# Reading a minibinder interface on a lipocalin-like protein, one mutant at a time

The target is a lipocalin-like domain-containing protein from Flavobacteriaceae.

Target sequence: MKKLLYVLVIISLWTASNCSKIPENNDPIIGIWSKEEQNEKNSKLRQEWIFNDAYLGRHHQYQDNQKIVQTDFKWSQEEGVYTLTYPGTEMLNDKVRMQTAIDIEMLEDLQGNLFALRDSLWLCCD

Starting minibinder: EFSKVLKEIQKIVKKVEKEAKEEIKKNNVKSEEEMKEIIKELLEDAKEEIMKILEKLKGKYGPAMIKQFYERVIKKVEKKLKKIIKKFIRKKLK

Computed backbone of the complex, before any changes:
């Protein structure tokens, strides 16, 4: 009875310590990325990907500044390639790489086409 | 494609930076305002070259995205050139 109580207390302390050692996701892709397009009708289409530290994200589509699509995505990274999947939708998977050129952060697809730019008015203002 | 365009733009940015440094060395006796005018002319030449390169992306990306990318590139070039001018002014005041 006496030693069981001490063991339970010690295990609780170890569990709390181990919880504080849970690896943090500090992937540089975390944040907001956007892509703007203008179609044939002079209508502005903007896409936004918000990556969070739980390997999840939110994708938005805006038409003329009105949100028309909102969906969740999952992401993963292996050897510098990020895979975005959109469960519960008809959207195809996206595969992208991070690229930085002239201090501009961007995502490129595997063909080297621009996928999105980091949405960072704050990063541009220093 | 896009990565090729990025490499061409990087070359232009490095060229403008090099030319700005050379103009500062060559024109050390000029005033701050005279040097800013010289650097502004270099920037305008770079803007023209960068825009010509970005025309290769027409039909693949929308004009709004090309404009956004152009503005970000030019802002980065301006920031680099401002640093070069600040170093010139600080050195001249000694």
């Amino acid at each position: 009875m006496k030693k069981l109580l001490y063991v339970l207390v010690i295990i609780s302390l170890w569990t709390a310590s181990n919880c504080s050692k849970i690896p943090e996701n500090n992937d540089p892709i975390i944040g907001i990325w956007s892509k703007e397009e203008q179609n044939e009708k002079n209508s502005k289409l903007r896409q936004e990907w918000i990556f969070n530290d739980a390997y999840l994200g939110r994708h938005h589509q805006y038409q003329d500044n009105q949100k028309i699509v909102q969906t969740d995505f999952k992401w993963s990274q292996e050897e510098g390639v990020y895979t975005l999947t959109y469960p519960g939708t008809e959207m195809l998977n996206d595969k992208v790489r991070m690229q930085t050129a002239i201090d501009i952060e961007m995502l490129e697809d595997l063909q080297g086409n621009l996928f999105a730019l980091r949405d960072s008015l704050w990063l541009c203002c220093d | 494609e896009f990565s090729k365009v990025l490499k061409e733009i990087q070359k232009i940015v490095k060229k403008v930076e090099k030319e700005a440094k050379e103009e500062i060395k060559k024109n050390n006796v000029k005033s701050e305002e005279e040097m800013k005018e010289i650097i502004k002319e270099l920037l305008e030449d770079a803007k023209e070259e960068i825009m010509k390169i970005l025309e290769k992306l027409k039909g693949k990306y929308g004009p709004a995205m090309i404009k956004q990318f152009y503005e970000r590139v030019i802002k980065k070039v301006e920031k680099k050139l401002k640093k070069i001018i600040k170093k010139f002014i600080r050195k001249k005041l000694k």

Everything below, structures and outcomes alike, is computational prediction; no binding has been measured in an assay.

## 1. V73S

Once V73S is in the sequence, affinity is predicted to be lower. V73 sits on the binder's helix 3, where it packs against the target's I102 and I104. With serine there, the model no longer places the residue with any confidence, so its new contacts can't be read. The likely reason is polarity: a small hydroxyl side chain offers two isoleucines much less than valine does. The template keeps V73.

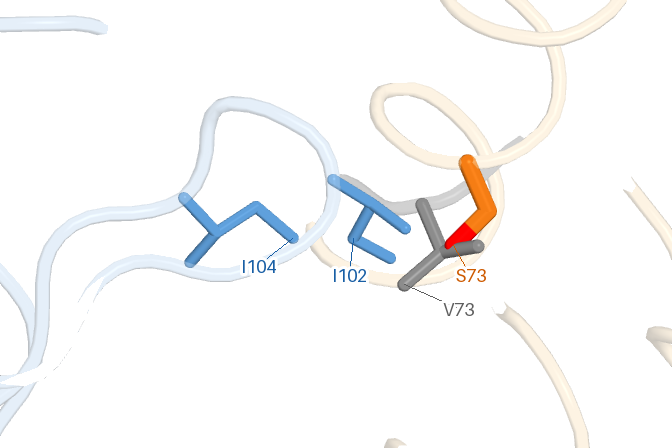
V73S on binder helix 3, with the old side chain in gray, the new one in orange and the target's I102 and I104 in blue. The close-ups each come from a single predicted structure, whose polar contacts are dashed; some don't hold up in repeat predictions, and the text doesn't count them.

## 2. K60Q/F69Y/R72K

By the model's reckoning, the K60Q/F69Y/R72K mutant is a weaker binder than the template. K60 is a loop residue with no steady target contact. The other two are on helix 3: F69 packs on the target's I104, M106 and L117, while R72 packs on I104 and L117 and its side chain H-bonds to the backbone of R118. None of the three replacements gets a reliable placement. F69Y puts a hydroxyl into a greasy contact, which may hurt, but the substitutions came together and the loss can't be pinned on any one. All three are dropped.

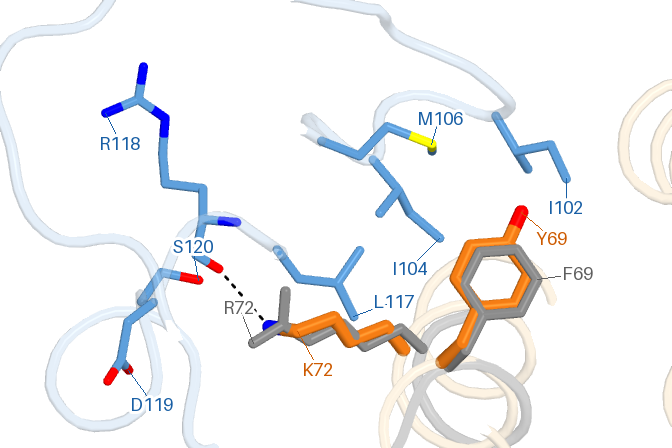
F69Y and R72K on binder helix 3, near target residues including I104, M106, L117 and R118.

## 3. L6M/R72Q/V73S

Due to L6M/R72Q/V73S, the predicted interaction is undermined. On helix 1, L6 packs on the target's Q99, A101 and M106. R72 and V73 are the helix 3 residues already met, covering I102, I104 and L117, with R72 also H-bonding to the backbone of R118. The model can't settle any of the new side chains. V73S was already unfavorable alone, so it probably contributes here for the same reason of polarity; what L6M and R72Q add is not separable in this mutant. The template stays as it was.

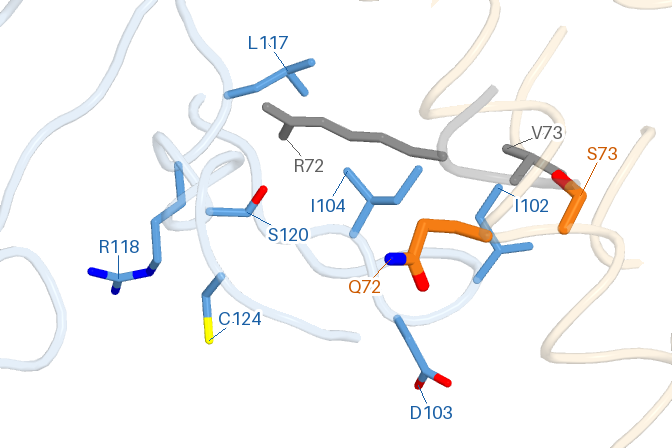
R72Q and V73S on binder helix 3, with target residues including I102, I104, L117 and R118.

## 4. V13K/P63H/M65Y

Next to the template, the V13K/P63H/M65Y mutant is predicted to bind the target worse. V13, on helix 1, packs on the target's I102. P63, at the start of helix 3, makes only marginal contact with Q38, and M65, a little further along, packs on K35 and L114. The mutant's own pose is uncertain at all three positions. One plausible contributor is V13K, which would set a charge against the hydrophobic I102, though the trial doesn't isolate it. None of these substitutions is carried forward.

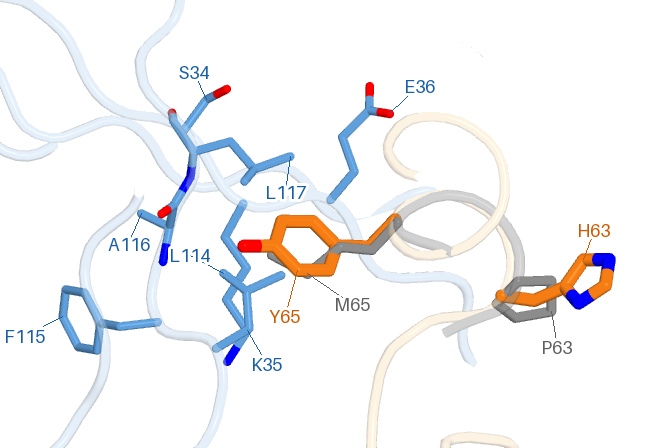
P63H and M65Y laid onto the earlier design's pose, near target residues including K35, E36, L114 and F115.

## 5. K60H

Modeling suggests that, upon K60H, the binder retains its affinity for the target. K60 is in the loop before helix 3 and has no steady contact with the target; neither does H60. With nothing to lose and nothing gained, a flat result is what you'd expect. It also hints that position 60 was not the main problem in the K60Q/F69Y/R72K mutant, although that one carried glutamine rather than histidine. The template keeps K60.

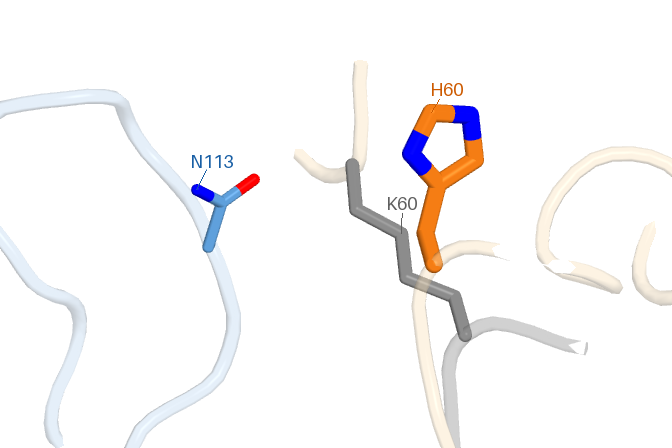
K60H in the binder's loop, with the target's N113 as the nearest residue drawn.

## 6. Q10E

Once Q10E is in the sequence, affinity is predicted to be essentially unchanged. Q10 is on helix 1 and packs on the target's I102, and E10 keeps that same contact. Glutamine and glutamate are nearly the same size, which probably explains why the packing survives the added negative charge. The charge finds no new partner on the target. Q10 stays in the template.

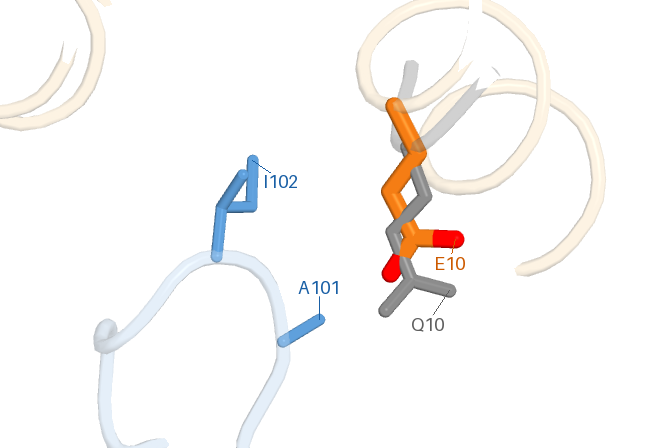
Q10E on binder helix 1, beside the target's A101 and I102.

## 7. G62S

By the model's reckoning, the G62S mutant is a stronger binder than the template. G62 is in the loop leading into helix 3 and has no steady target contact. S62 comes just close enough to graze the target's E36, E37 and Q38. A small polar side chain suits that polar stretch, and this may be part of the gain, but such light contacts are thin evidence for the whole of it. G62S is carried forward, so the template now has S62.

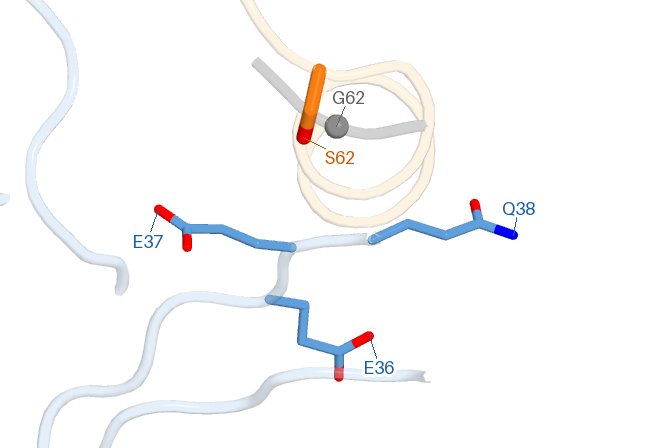
G62S in the binder's loop, facing the target's E36, E37 and Q38.

## 8. Q68E

Due to Q68E, the predicted interaction is undermined. In the template, Q68 on helix 3 is a busy residue: its side chain H-bonds to the backbone of the target's S34 and E36 and to the side chain of S34, and it packs on E36 and L117. E68 has no dependable placement. The change is almost purely one of charge, and a negative side chain next to the target's E36 is likely to be repelled where neutral glutamine is not. Q68 stays.

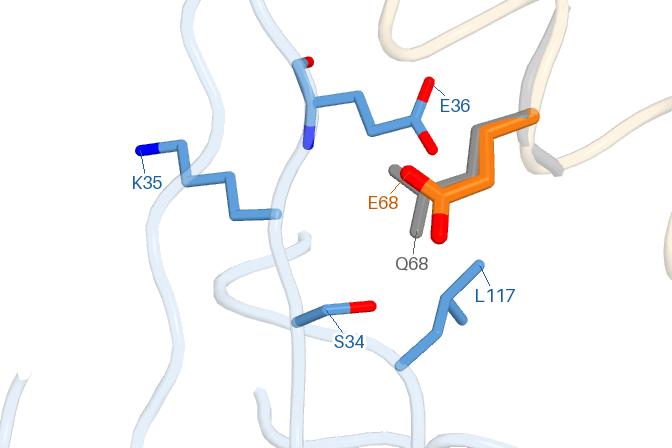
Q68E laid onto the earlier design's pose, with the target's S34, K35, E36 and L117.

## 9. K80R

Next to the template, the K80R mutant is predicted to bind the target equally well. K80, towards the end of helix 3, forms a salt bridge with the target's D103, and R80 forms one too. Both side chains are positive, so the key attraction is presumably preserved. Elsewhere, the binder's R72 picks up packing on I104 while M65 loses its contact with F115, with no net effect that the prediction can resolve. The template keeps K80.

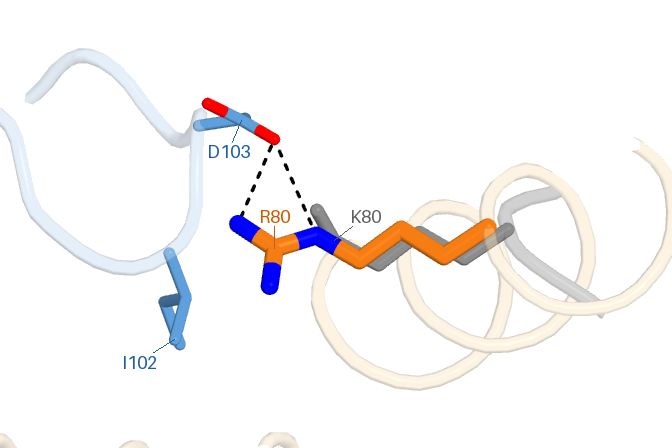
K80R on binder helix 3, with the target's I102 and D103.

## 10. F2D

Modeling suggests that, upon F2D, the binder loses a great deal of affinity for the target. F2 is at the start of helix 1, where its ring packs on the target's M106 and L114. D2 can't be placed with confidence. Swapping a large aromatic side chain for a small charged one most likely gives up the hydrophobic contact with nothing to replace it. F2 remains in the template.

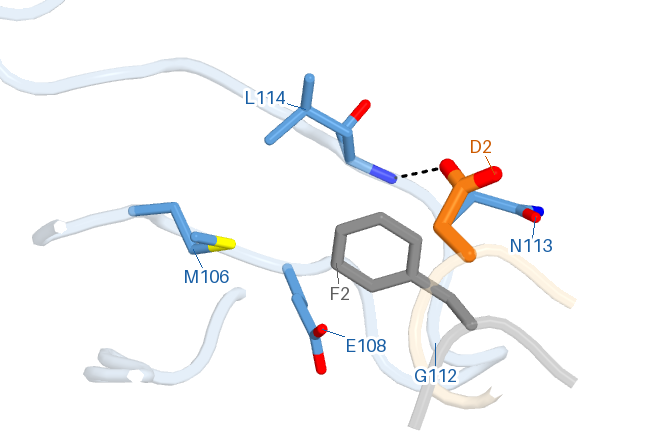
F2D at the start of binder helix 1, near target residues including M106, E108 and L114.

## 11. I9M/Q68R/R72F

Once I9M/Q68R/R72F is in the sequence, affinity is predicted to be far lower. I9, on helix 1, packs on the target's I102. On helix 3, Q68 has its H-bonds to S34 and to the backbone of S34 and E36, and R72 packs on L117 while H-bonding to the backbone of R118. All three new side chains are left without a trustworthy position. R72F necessarily removes a side chain that can make that H-bond, which may matter, but the damage can't be divided among the three. The template is unchanged.

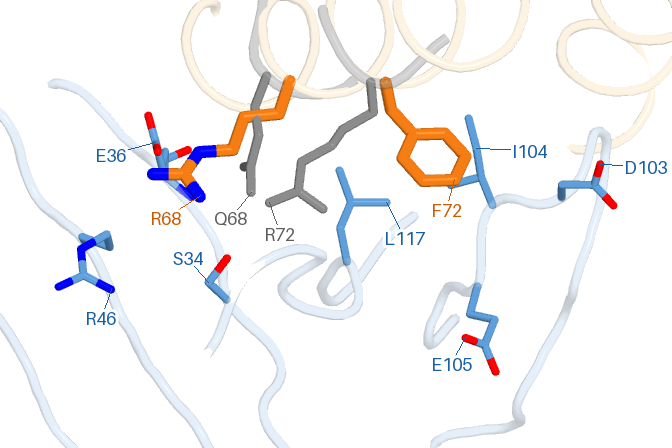
Q68R and R72F laid onto the earlier design's pose, near target residues including S34, E36, I104 and L117.

## 12. V13E

By the model's reckoning, the V13E mutant is a weaker binder than the template. V13 on helix 1 lightly touches the target's I102 in this template, and E13 actually packs on it more fully. So contact alone doesn't predict the result. The other visible change is that the binder's K80 loses its salt bridge with D103. A charged side chain against an isoleucine is a poor match, which is the likeliest reason and would also fit V13K in the earlier triple mutant. V13 is kept.

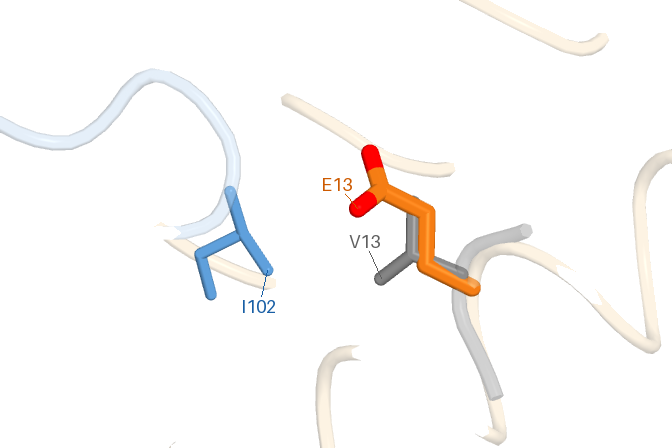
V13E on binder helix 1, against the target's I102.

## 13. K76Q

Due to K76Q, the predicted interaction is reinforced. K76, on helix 3, packs on the target's D103 and I104, and its side chain H-bonds to the backbone of D103. Q76 keeps the packing but loses the H-bond, while the binder's R72 gains packing on I104. On paper, giving up a positive charge beside an aspartate looks like a bad trade, so the contacts don't fully account for the gain. Perhaps a neutral side chain is simply less costly to bury here. K76Q joins S62 in the template.

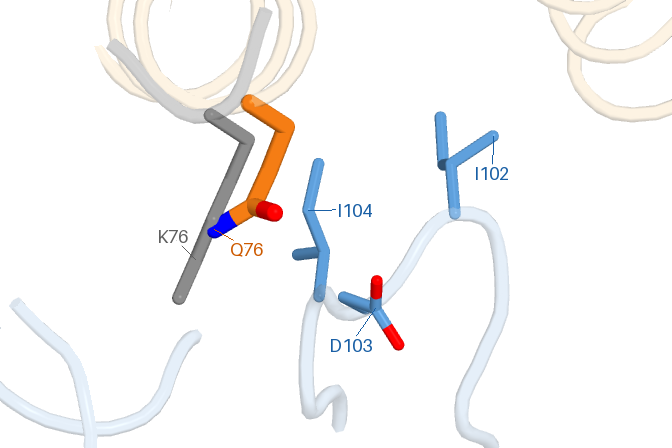
K76Q on binder helix 3, with the target's I102, D103 and I104.

## 14. M51A

Next to the template, the M51A mutant is predicted to bind the target equally well. M51 is on helix 2, which lies away from the target at this point, and neither methionine nor alanine makes a steady contact there. Trimming a side chain that doesn't reach the target would not be expected to change the interface much. The template keeps M51.

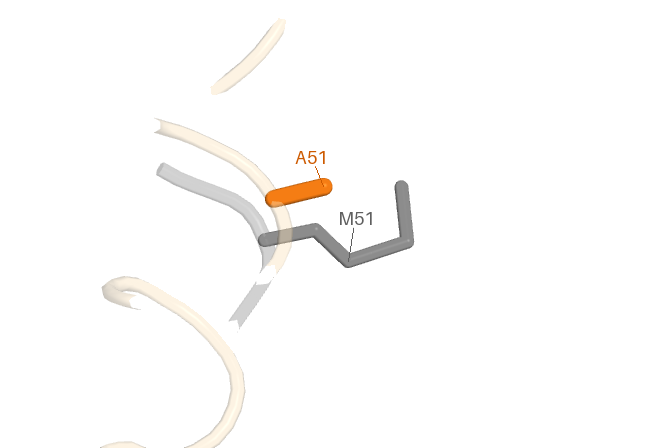
M51A on binder helix 2, with no target residue close enough to be drawn.

## 15. Q76W

Modeling suggests that, upon Q76W, the binder loses affinity for the target. Q76 packs on the target's D103 and I104. W76 looks productive by itself: it packs on I102 and D103, and its side chain H-bonds to D103 and to the backbone of I102. The cost shows up next door, where V13 loses its packing on I102 and V73 loses both I102 and I104. Tryptophan's bulk probably crowds out those two valines. The template keeps Q76.

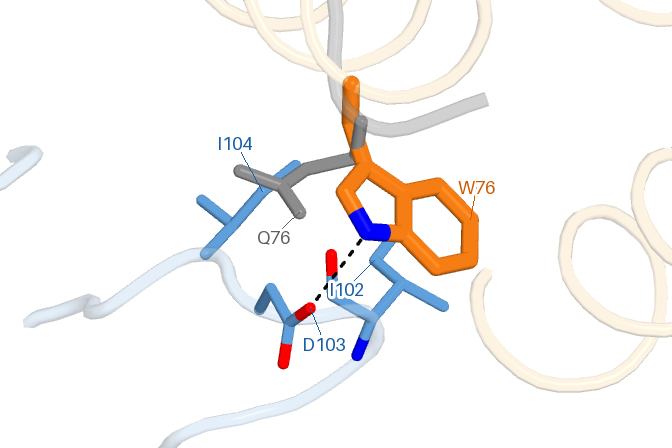
Q76W on binder helix 3, with the target's I102, D103 and I104.

## 16. M65K

Once M65K is in the sequence, affinity is predicted to be far lower. In the template, M65 on helix 3 packs on the target's K35, L114 and F115, and its backbone H-bonds with the backbone of E36. K65 has no clear pose. Lysine brings a positive charge to a spot lined by L114 and F115 and next to the target's own K35, so it likely fits badly on charge. M65 stays.

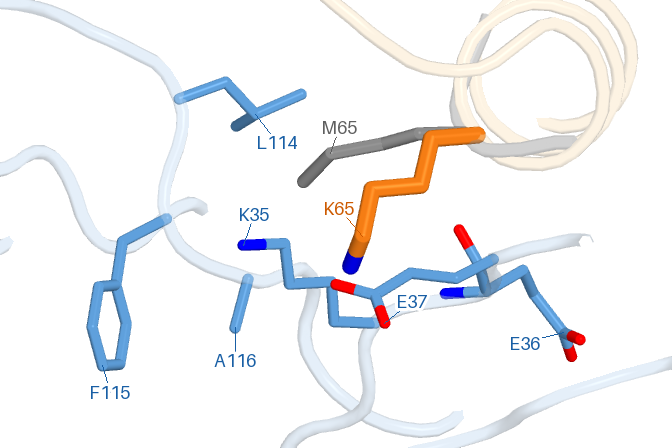
M65K laid onto the earlier design's pose, near target residues including K35, E36, L114 and F115.

## 17. I9L/I24A/Y61H

By the model's reckoning, the I9L/I24A/Y61H mutant is a stronger binder than the template. On helix 1, I9 only brushes the target's I102, whereas L9 packs on it; I24 has no steady target contact, and nor does A24. In the loop, H61 does everything Y61 did, packing on N113 and L114 and H-bonding to the backbone of L114. The binder's L6 also gains Q99, and F69 gains I104 and M106. The fuller hydrophobic packing is a reasonable explanation, but the credit can't be split among the three. All are carried forward.

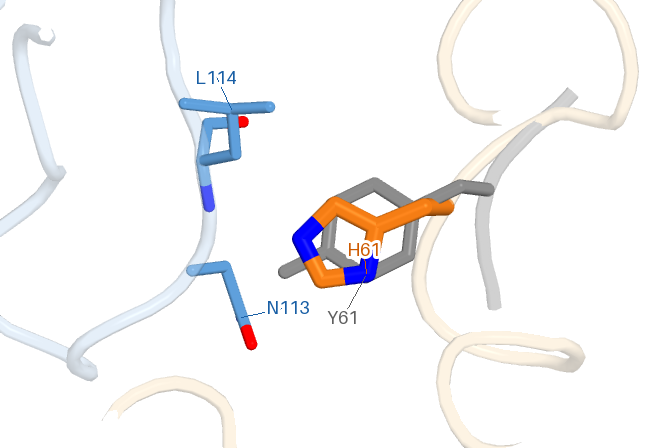
Y61H in the binder's loop, with the target's N113 and L114.

## 18. S3R/L6M/K52A

Due to S3R/L6M/K52A, the predicted interaction is undermined. S3, on helix 1, has no steady target contact, while R3 forms a salt bridge with the target's E108. L6 packs on Q99, A101 and M106, but M6 keeps only M106. K52, on helix 2, touches nothing on the target before or after. The new salt bridge evidently doesn't rescue the mutant, and the reduced packing at position 6 is the likelier culprit, though this trial alone can't show it. The template is unchanged.

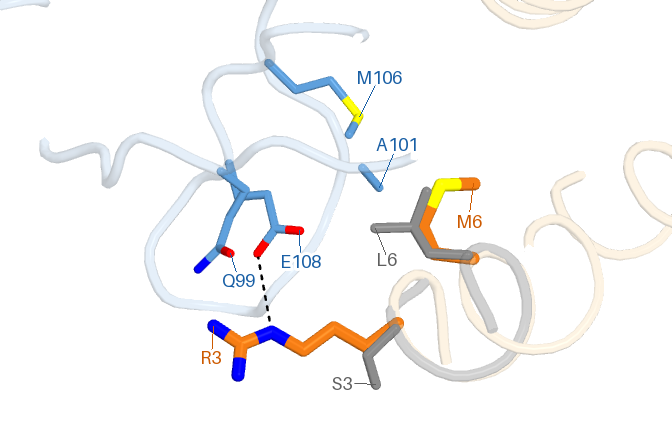
S3R and L6M on binder helix 1, with the target's Q99, A101, M106 and E108.

## 19. L6M

Next to the template, the L6M mutant is predicted to bind the target worse. This is the same position 6 substitution without its companions. L6 packs on the target's Q99, A101 and M106; M6 makes only glancing contact with A101, I102 and M106. The binder's M65 gains packing on A116, which doesn't compensate. Both side chains are hydrophobic, so the difference is probably one of shape and fit. L6M is therefore unfavorable by itself, while the separate effect of S3R remains unknown. L6 stays.

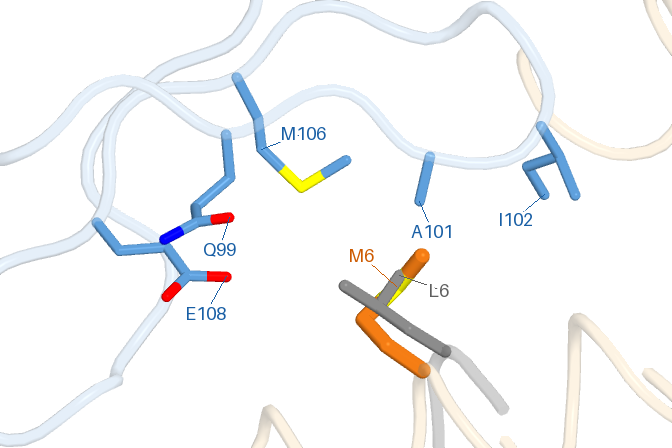
L6M on binder helix 1, near target residues including Q99, A101, I102 and M106.

## The final design

The best design overall is the template as it stood after I9L/I24A/Y61H. It carries I9L, I24A, Y61H, G62S and K76Q, and is predicted to bind far better than the starting minibinder.

Final minibinder: EFSKVLKELQKIVKKVEKEAKEEAKKNNVKSEEEMKEIIKELLEDAKEEIMKILEKLKGKHSPAMIKQFYERVIKQVEKKLKKIIKKFIRKKLK

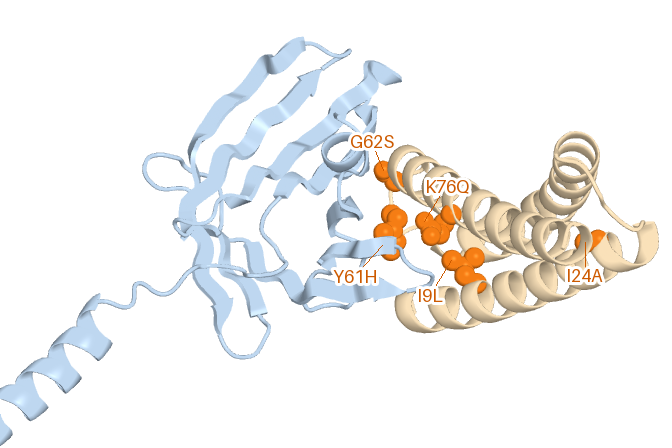
The whole final complex, with the target in pale blue, the binder in pale orange and the side chains that differ from the start as orange spheres.

## What this target wants from a binder

The predictions favor a hydrophobic face built from helices 1 and 3. F2 should stay large and greasy against M106 and L114, since aspartate there is very costly. L6 prefers leucine over even methionine. V13 and V73 cover I102 and, for V73, I104; charge at 13 and serine at 73 both score as losses. M65 also belongs to this face, and lysine there is strongly disfavored. F69 looks well suited to I104, M106 and L117, but its only replacement was tested in company.

Around that face, polar residues need to match their surroundings. Neutral glutamine suits position 68, beside S34 and E36, better than glutamate. A positive side chain at 80 pairs with D103, and lysine or arginine will do. At 76, glutamine beats both lysine and tryptophan. R72 seems worth keeping for its H-bond to the backbone of R118, although every change there came with others. Serine at 62 is favored over glycine, and histidine at 61 is at least compatible with a better binder.

What to avoid is charge against the isoleucines and leucines, and bulk that pushes good neighbors away. A new H-bond or salt bridge is no guarantee of a gain: W76 and R3 both made one in mutants predicted to be weaker.